The target was a DUF4347 domain-containing protein from Burkholderiaceae, and the sequence used may represent a single domain of it. The binding site consisted mostly of loops, with some strand and helix, and mixed aromatic side chains with charged ones.

Target sequence: MSPVHSADLLFTPTEDRNAIKVDVPSKRLYFSIYYYTKDDAFKRASQTKEREIKGRSDWKPARDTFVAIEVRTEADFRAAWARVMKQAKDEGYVVAEGHLFTHASKPKGGRGGLEFAAIPGTGDGTITREEVSQLAKLPWQKAGELILYGCNTGRAGEGRSWTPAQAFADAQGVKTSGTTGYAYFSTSRDKHVKITDSSTEVYLHPYKWGKNGYFGDGEAMPDKIFTPAK

The binder was a 115-residue nanobody, numbered sequentially rather than by an antibody scheme.

Starting sequence: EVQLVESGGGLVQTGDSLRLSCAASGSDFYLILMAWFRQAPGKQRELVARVHDDDDTYYADFAKVRFTISRDTAKQTVYLQMSSLRPEDTAVYYCAVKTISRDYWGQGTQVTVSS

Backbone model:
């Protein structure tokens, strides 16, 4: 049964009371959850992705929505995830894409994962493997995807093979991509170009090291895609 | 913003050891790496070593045997242990750190190795 949307001008249950049932395309929710910083660099990366999504030929403003949520602590992240779940359920969206613009640390000895502020009373600042498994499973569309932008989220941890992107893929039942190196902000998708305070087109991505063993204008490193385990 | 405080430089003799320290402080920052550079008189600044937030390290060829970089995560401090010092190691040594957005540099500490 197709849901009826308050913003959907194509249909009310009584629009064509004598007509054969007509399939209504699913409403799509796109979201980003981005970490707070004083310079708003994560926010600007989220806004860049939002503009990209809204510029796609299949974006329908009357049908689709983009939800951007700023977070500081791991408690904020959990609340943001719950808010996306609630909106998708209450308003009848399928989730098309999720974008996590956060810090991350490579797993080591049961530690690591997504990193947030460690403010007293809000948790230890880390969303670990166990906490990923506790997040609500969002109503992903069939070809939905989740993208992690934090450092090394597509690499296996030391001493154990847990990988943040794989953990999200398993917990959510959705294709999830992660980074294969240390991520940095850049004004270019294809190579590292330092951002400034006024940069509005901002990407978060890993780039190769320069010849001196430090930074240069290194080319973008590929993402790694993970599918849910069977 | 990140502030860097370097210490441990000085005048030593050939063969001596010296340990440099650099403490990072500030608010709203996450350090991806910490590094030491050096600049000898009349030469360009060069990387000595770097250490990442997952403890991966890189050393310039001249440093691989004689120098060790390490960090104390709780103190946000990076160290450079220099041993078997030679006159050619004479330079201003700079601490550098990189957040996800920006590079920050210390003011430098002088190391002078006499024969």
């Amino acid at each position: 049964m197709s849901p009826v949307h308050s913003a959907d001008l194509l249909f009310t249950p009584t629009e064509d009371r004598n007509a054969i049932k007509v399939d209504v395309p699913s409403k799509r929710l796109y979201f980003s959850i981005y970490y707070y910083t004083k310079d708003d660099a994560f926010k600007r990366a989220s806004q860049t992705k939002e503009r990209e999504i809204k510029g796609r030929s299949d974006w329908k403003p009357a049908r689709d929505t983009f939800v951007a949520i700023e977070v500081r602590t791991e408690a904020d992240f959990r609340a943001a995830w719950a808010r996306v779940m609630k909106q998708a359920k209450d308003e009848g969206y399928v989730v098309a894409e999720g974008h996590l613009f956060t810090h991350a640390s490579k797993p080591k000895g049961g530690r690591g994962g997504l990193e947030f502020a460690a403010i007293p009373g809000t948790g230890d600042g880390t969303i670990t493997r166990e906490e990923v498994s506790q997040l609500a499973k969002l109503p992903w569309q069939k070809a939905g995807e989740l993208i992690l932008y934090g450092c090394n989220t597509g690499r296996a941890g030391e001493g154990r093979s847990w990988t943040p992107a794989q953990a999200f893929a398993d917990a959510q039942g959705v294709k999830t991509s992660g980074t294969t190196g240390y991520a940095y902000f850049s004004t270019s998708r294809d190579k590292h170009v330092k951002i400034t305070d006024s940069s509005t087109e901002v990407y978060l991505h890993p780039y190769k090291w320069g010849k001196n063993g430090y930074f240069g204008d290194g080319e973008a490193m590929p993402d790694k895609i993970f599918t849910p385990a069977k | 913003e990140v502030q860097l405080v370097e210490s441990g430089g000085g005048l030593v003799q050939t063969g001596d050891s010296l340990r440099l320290s650099c403490a990072a402080s500030g608010s709203d920052f996450y350090l991806i790496l910490m590094a030491w550079f050096r600049q000898a008189p009349g030469k360009q600044r060069e990387l000595v070593a770097r250490v990442h937030d997952d403890d991966d390290t890189y050393y310039a060829d001249f440093a691989k045997v004689r120098f060790t970089i390490s960090r104390d995560t709780a103190k946000q401090t990076v160290y450079l242990q220099m041993s078997s010092l030679r006159p050619e190691d004479t330079a201003v040594y700079y601490c550098a750190v990189k957040t996800i957005s920006r590079d920050y540099w210390g003011q430098g500490t002088q190391v002078t190795v006499s024969s």

All structures and effects described here were computed by prediction, and none was measured. Each design was made from the running best and compared with it.

At the start, the binder's CDR1 lay against target His103, Tyr182, Tyr184 and Trp209, while CDR2 reached target Lys106, Tyr182 and Trp209. CDR3 formed a backbone hydrogen bond with target Phe185, and framework residues touched target Gly213 and Tyr214.

D28F + D103V was predicted to destabilize the complex greatly. In CDR1, Asp28 had only grazed target Tyr36 and Lys38, whereas Asp103 in CDR3 had formed a salt bridge with target Lys194. Valine cannot supply that charge pairing, but the design had no reliable binding geometry, and neither replacement could be singled out.

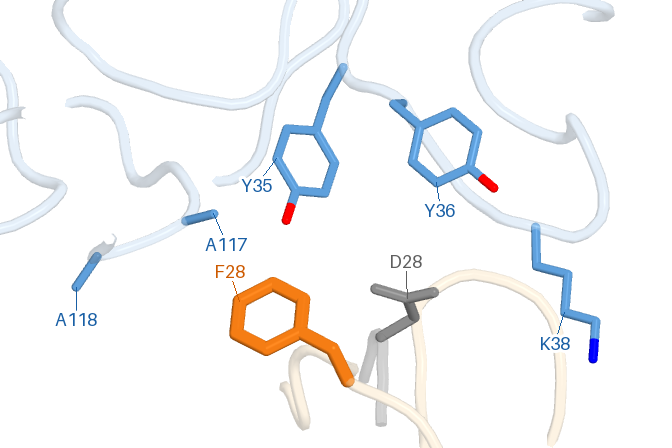
Position 28 in D28F is shown near target Tyr36 and Lys38, with the old side chain gray, the new one orange and target residues blue. The close-ups each come from a single predicted structure, whose polar contacts are dashed; the description keeps to bonds found in a majority of the models.

V97W + I100R, both in CDR3, left predicted affinity essentially unchanged. Tryptophan at 97 was as marginal to target Tyr214 as valine had been. Arg100 retained the isoleucine's contacts with target Phe42, His103 and Phe185, including the backbone hydrogen bond. It lost target Leu204 but hydrogen-bonded to His103 and the Ala183 backbone, so polar gains may have offset lost packing. The starting design was retained.

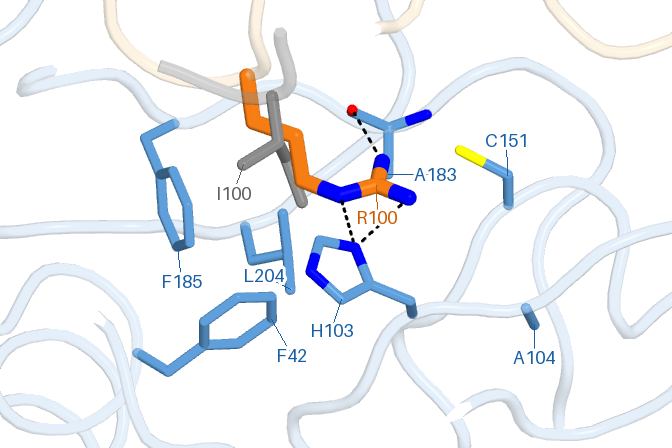
The I100R replacement is shown among target Phe42, His103, Ala183, Phe185 and Leu204.

With L33V + D103Y, the modelled interaction got weaker. Leu33 in CDR1 had rested against target Trp209, Tyr214 and Phe215. Valine has a shorter reach, and tyrosine at 103 removed the charge that had paired with target Lys194. Either could have mattered, since the binder could not be placed with confidence.

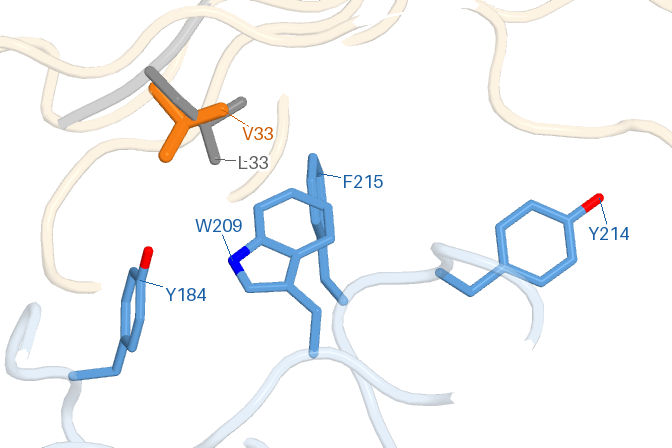
The L33V replacement is shown beside target Trp209, Tyr214 and Phe215.

R50K + T99P was expected to be a much weaker binder. Arg50 in CDR2 had lain against target Trp209 and hydrogen-bonded to the Gly213 backbone, while Thr99 in CDR3 had scarcely met target Tyr184. Lysine lacks arginine's flat guanidinium group, and proline restricts the backbone. Both were plausible causes, but no dependable complex emerged to distinguish them.

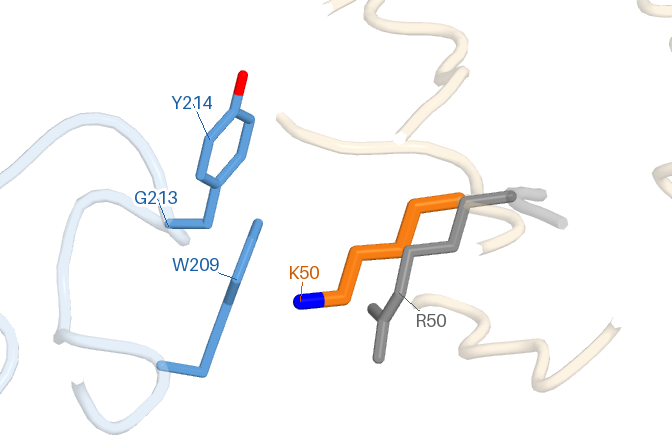
The R50K replacement is shown with target Trp209, Gly213 and Tyr214.

For I32V + S101R, predicted affinity decreased sharply. Ile32 in CDR1 had contacted target Tyr182 and Tyr184, and Ser101 in CDR3 had sat against target Phe185. The pair shortened one side chain and put a long, charged one in place of the other. The resulting orientation was too uncertain for contacts to be assigned.

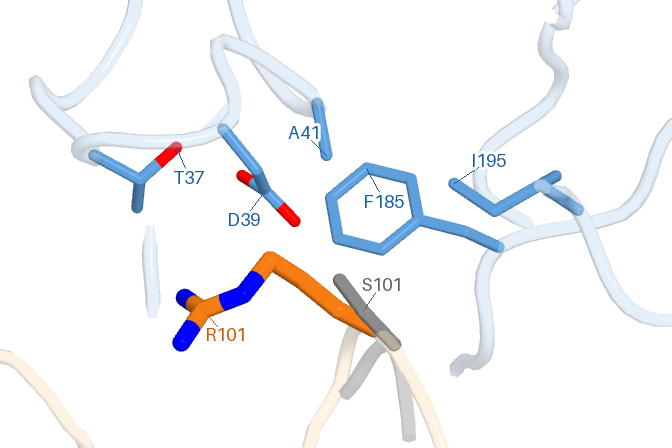
The S101R replacement is shown near target Asp39, Ala41 and Phe185.

Y30R + D53E improved the modelled interface. Tyr30 in CDR1 had packed against target His103 and Glu115; arginine kept the histidine contact and formed a salt bridge with the glutamate. Position 53 in CDR2 stayed peripheral, near target Ala104, and binder Trp105 gained contact with target Phe215. The new charge pair was the likeliest explanation, although the replacements were not separated. This design became the running best.

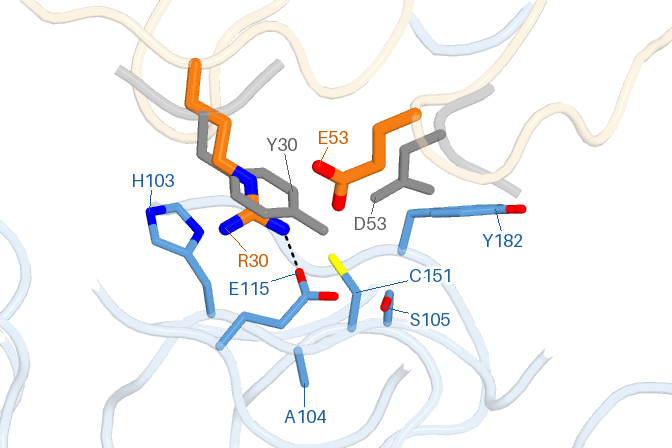
The Y30R + D53E replacements are shown with target His103, Ala104, Glu115 and Tyr182.

D54W was predicted to stabilize the complex. In the running best, Asp54 of CDR2 had touched and hydrogen-bonded to target Tyr182. Tryptophan kept a hydrogen bond to that residue through its backbone and spread across target Lys106, Pro107, Asn152 and Arg155, suggesting that the broad indole ring filled a surface aspartate could not cover. Binder Asp56 also gained a salt bridge with target Arg155. Binder Leu33 lost target Tyr214, and binder Ser101 lost a hydrogen bond to target Asp39. The replacement was carried forward.

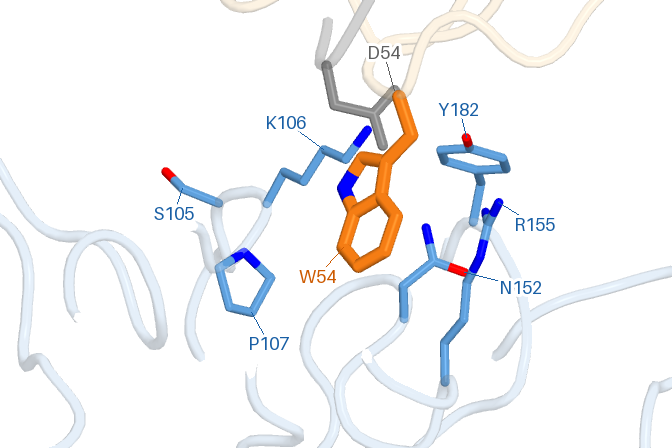
The D54W replacement is shown among target Lys106, Pro107, Asn152, Arg155 and Tyr182.

R30N made the modelled interaction far weaker. Asparagine still touched target His103 and hydrogen-bonded to it, but lost the arginine's salt bridge with target Glu115 and its hydrogen bond to the Ala104 backbone. Binder Arg50 also came away from target Trp209. A short, neutral side chain apparently could not substitute for arginine's reach and charge.

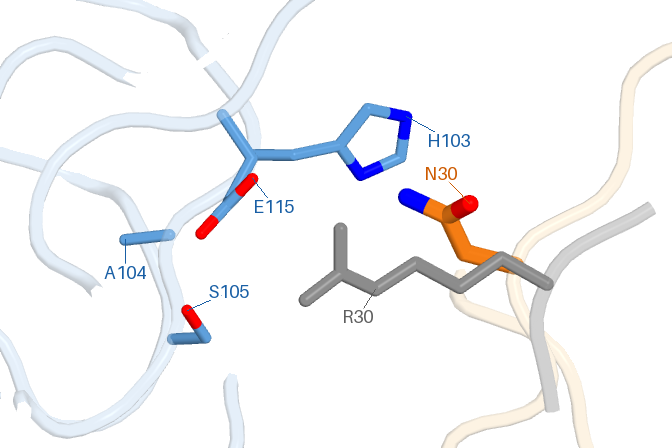
The R30N replacement is shown beside target His103, Ala104 and Glu115.

With H52F + E53V in CDR2, the modelled interface deteriorated. Phe52 added target Trp209 to the histidine's contact with Tyr182, and Val53 settled against Tyr182, which glutamate had only brushed. However, binder Trp54 lost target Arg155, binder Asp56 lost Tyr182, and binder Arg30 lost its hydrogen bond to target Ala104. The added hydrophobic packing may have come at the expense of these neighbors.

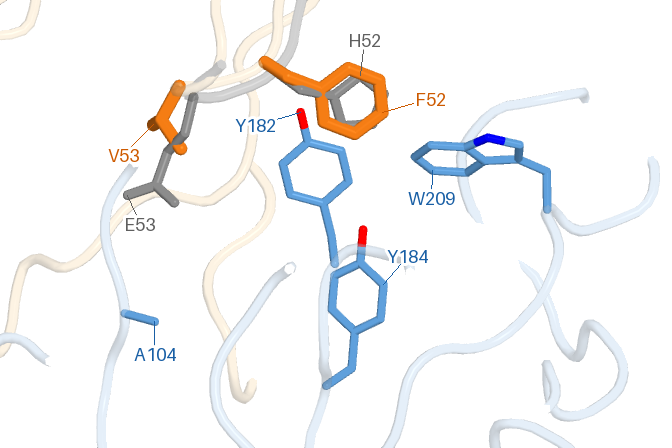
The H52F + E53V replacements are shown with target Ala104, Tyr182 and Trp209.

R50Q + W54F was predicted to destabilize the complex severely. Gln50 barely reached target Trp209, against which arginine had rested. Phe54 contacted only target Ser105, giving up the tryptophan's whole patch, and the salt bridge from binder Asp56 to target Arg155 disappeared. New contacts with target Tyr214 evidently did not compensate, though the loss could not be divided between the replacements.

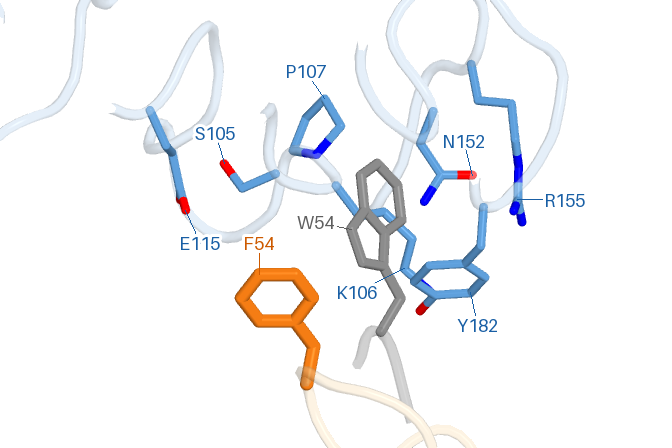
The W54F replacement is shown near target Ser105, Lys106, Pro107, Arg155 and Tyr182.

Predicted affinity increased with R102D + D103E in CDR3. Arg102 had paired with target Asp197, and Asp103 with target Lys194. Afterwards Asp102 took over the Lys194 salt bridge and packed against that lysine, while Glu103 lay against target Tyr214 rather than Phe215. Binder Leu33, Ala35 and Lys98 also gained Tyr214, as Leu33 and Ala96 lost Phe215. Moving the charge pair may have allowed closer seating around the tyrosine. Both replacements entered the running best.

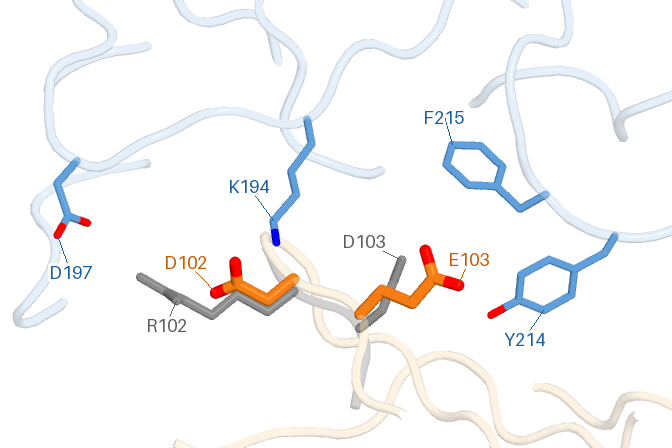
The R102D + D103E replacements are shown with target Lys194, Asp197, Tyr214 and Phe215.

S101F was expected to be a far weaker binder. Serine had made only glancing contacts in this background, whereas phenylalanine pressed against target Thr37, Asp39, Ala41 and Phe185, and binder Ala35 lost target Tyr214. Despite the additional packing, a bulky ring probably crowded this partly polar spot.

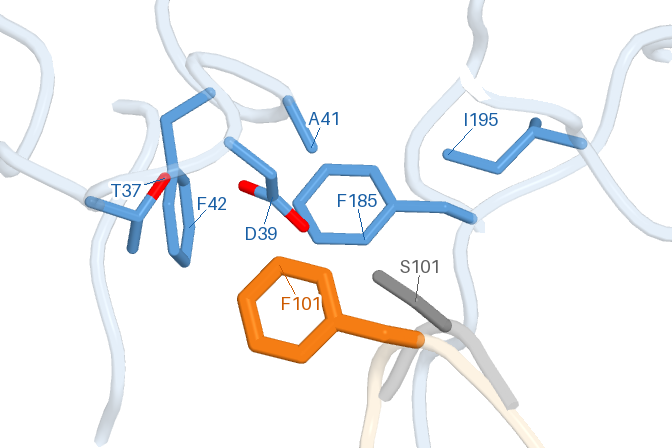
The S101F replacement is shown among target Thr37, Asp39, Ala41 and Phe185.

I32V, now made alone, weakened the modelled interaction. Valine kept target Tyr184 but no longer reached Tyr182. Binder Arg30 lost its hydrogen bond to target Ala104, although binder Glu103 gained one to target Tyr214. Isoleucine's extra carbon appeared necessary to span Tyr182 and Tyr184.

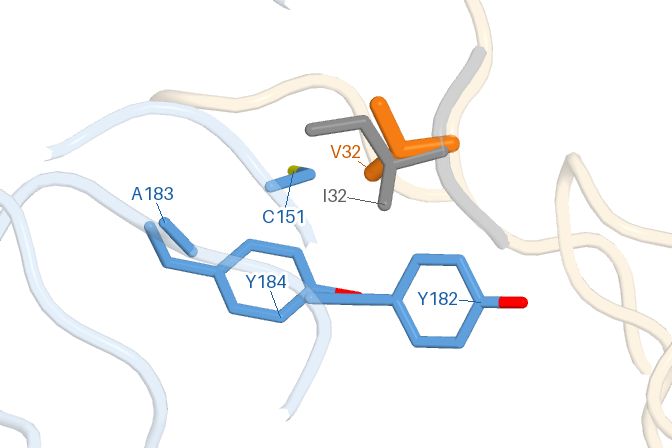
The I32V replacement is shown beside target Tyr182 and Tyr184.

L33A had no appreciable effect on predicted affinity. Alanine retained target Trp209 but lost Tyr214, as did binder Ala35 and Lys98. Meanwhile binder Phe37 gained target Gly213 and binder Ala96 gained target Phe215, which may have compensated. Leucine's bulk thus seemed dispensable in this background, but the replacement was not adopted.

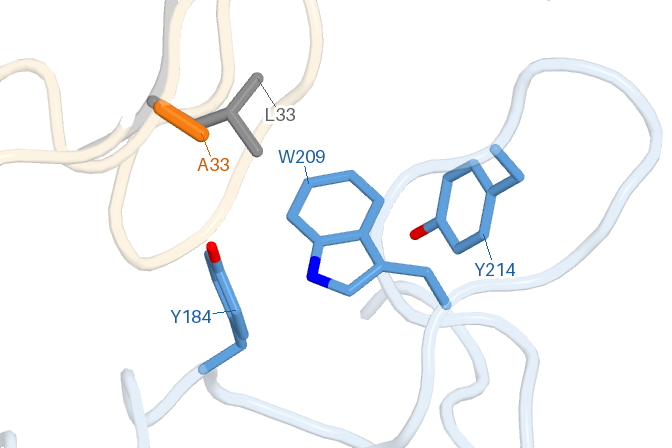
The L33A replacement is shown with target Tyr184, Trp209 and Tyr214.

T57I + K98F was predicted to destabilize the complex. Position 57 in CDR2 had no persistent target contact before or after. In CDR3, Phe98 kept the lysine's contacts with target Tyr214 and Phe215 but lost Tyr184. Binder Phe37 and Leu47 gained target Trp209, while binder His52 lost it and Ala35 and Phe37 lost Tyr214. A flexible lysine may fit between these rings better than another ring does, although an indirect effect of T57I was not excluded.

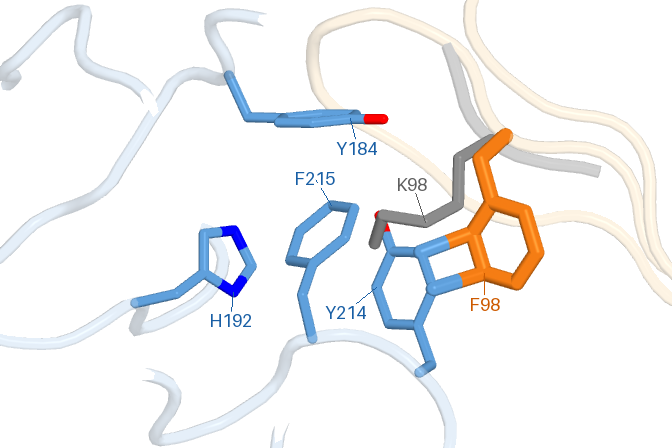
The K98F replacement is shown among target Tyr184, Tyr214 and Phe215.

The best design overall carried Y30R + D53E + D54W + R102D + D103E. It was expected to be a much stronger binder than the starting nanobody, and its interface was modelled with confidence.

Final sequence: EVQLVESGGGLVQTGDSLRLSCAASGSDFRLILMAWFRQAPGKQRELVARVHEWDDTYYADFAKVRFTISRDTAKQTVYLQMSSLRPEDTAVYYCAVKTISDEYWGQGTQVTVSS

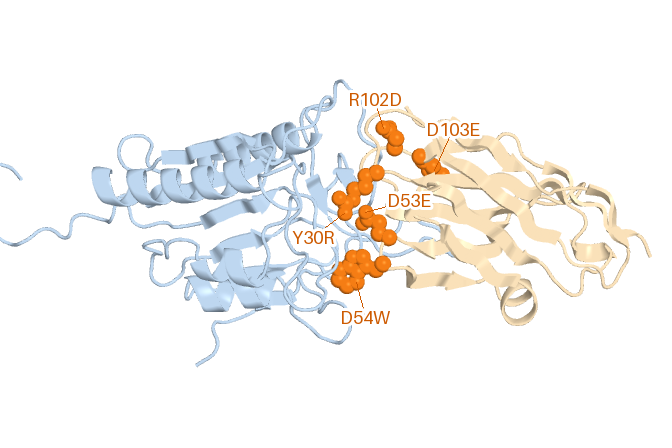
The final complex is shown with the target pale blue, the binder pale orange and side chains that differ from the start as orange spheres.

For this target, the predictions most clearly favored arginine at binder position 30, paired with target Glu115; tryptophan at 54, covering the loops around target Pro107 and Arg155; and isoleucine at 32, spanning target Tyr182 and Tyr184. As a pair, Asp102 and Glu103 were also favored, meeting target Lys194 and Tyr214 respectively. Binder Arg50 and Lys98 supplied long, cationic side chains against target aromatic rings and appeared worth keeping, though each was replaced only alongside another residue. Position 100 held its backbone hydrogen bond to target Phe185 with either isoleucine or arginine, and position 33 tolerated alanine.

The predictions disfavored a short, neutral residue at binder position 30, a smaller one at 32, a bulky one at 101, and making 52 and 53 hydrophobic together. Added bulk was favored at 54, where it covered new target surface, but not where it appeared to disturb neighboring contacts.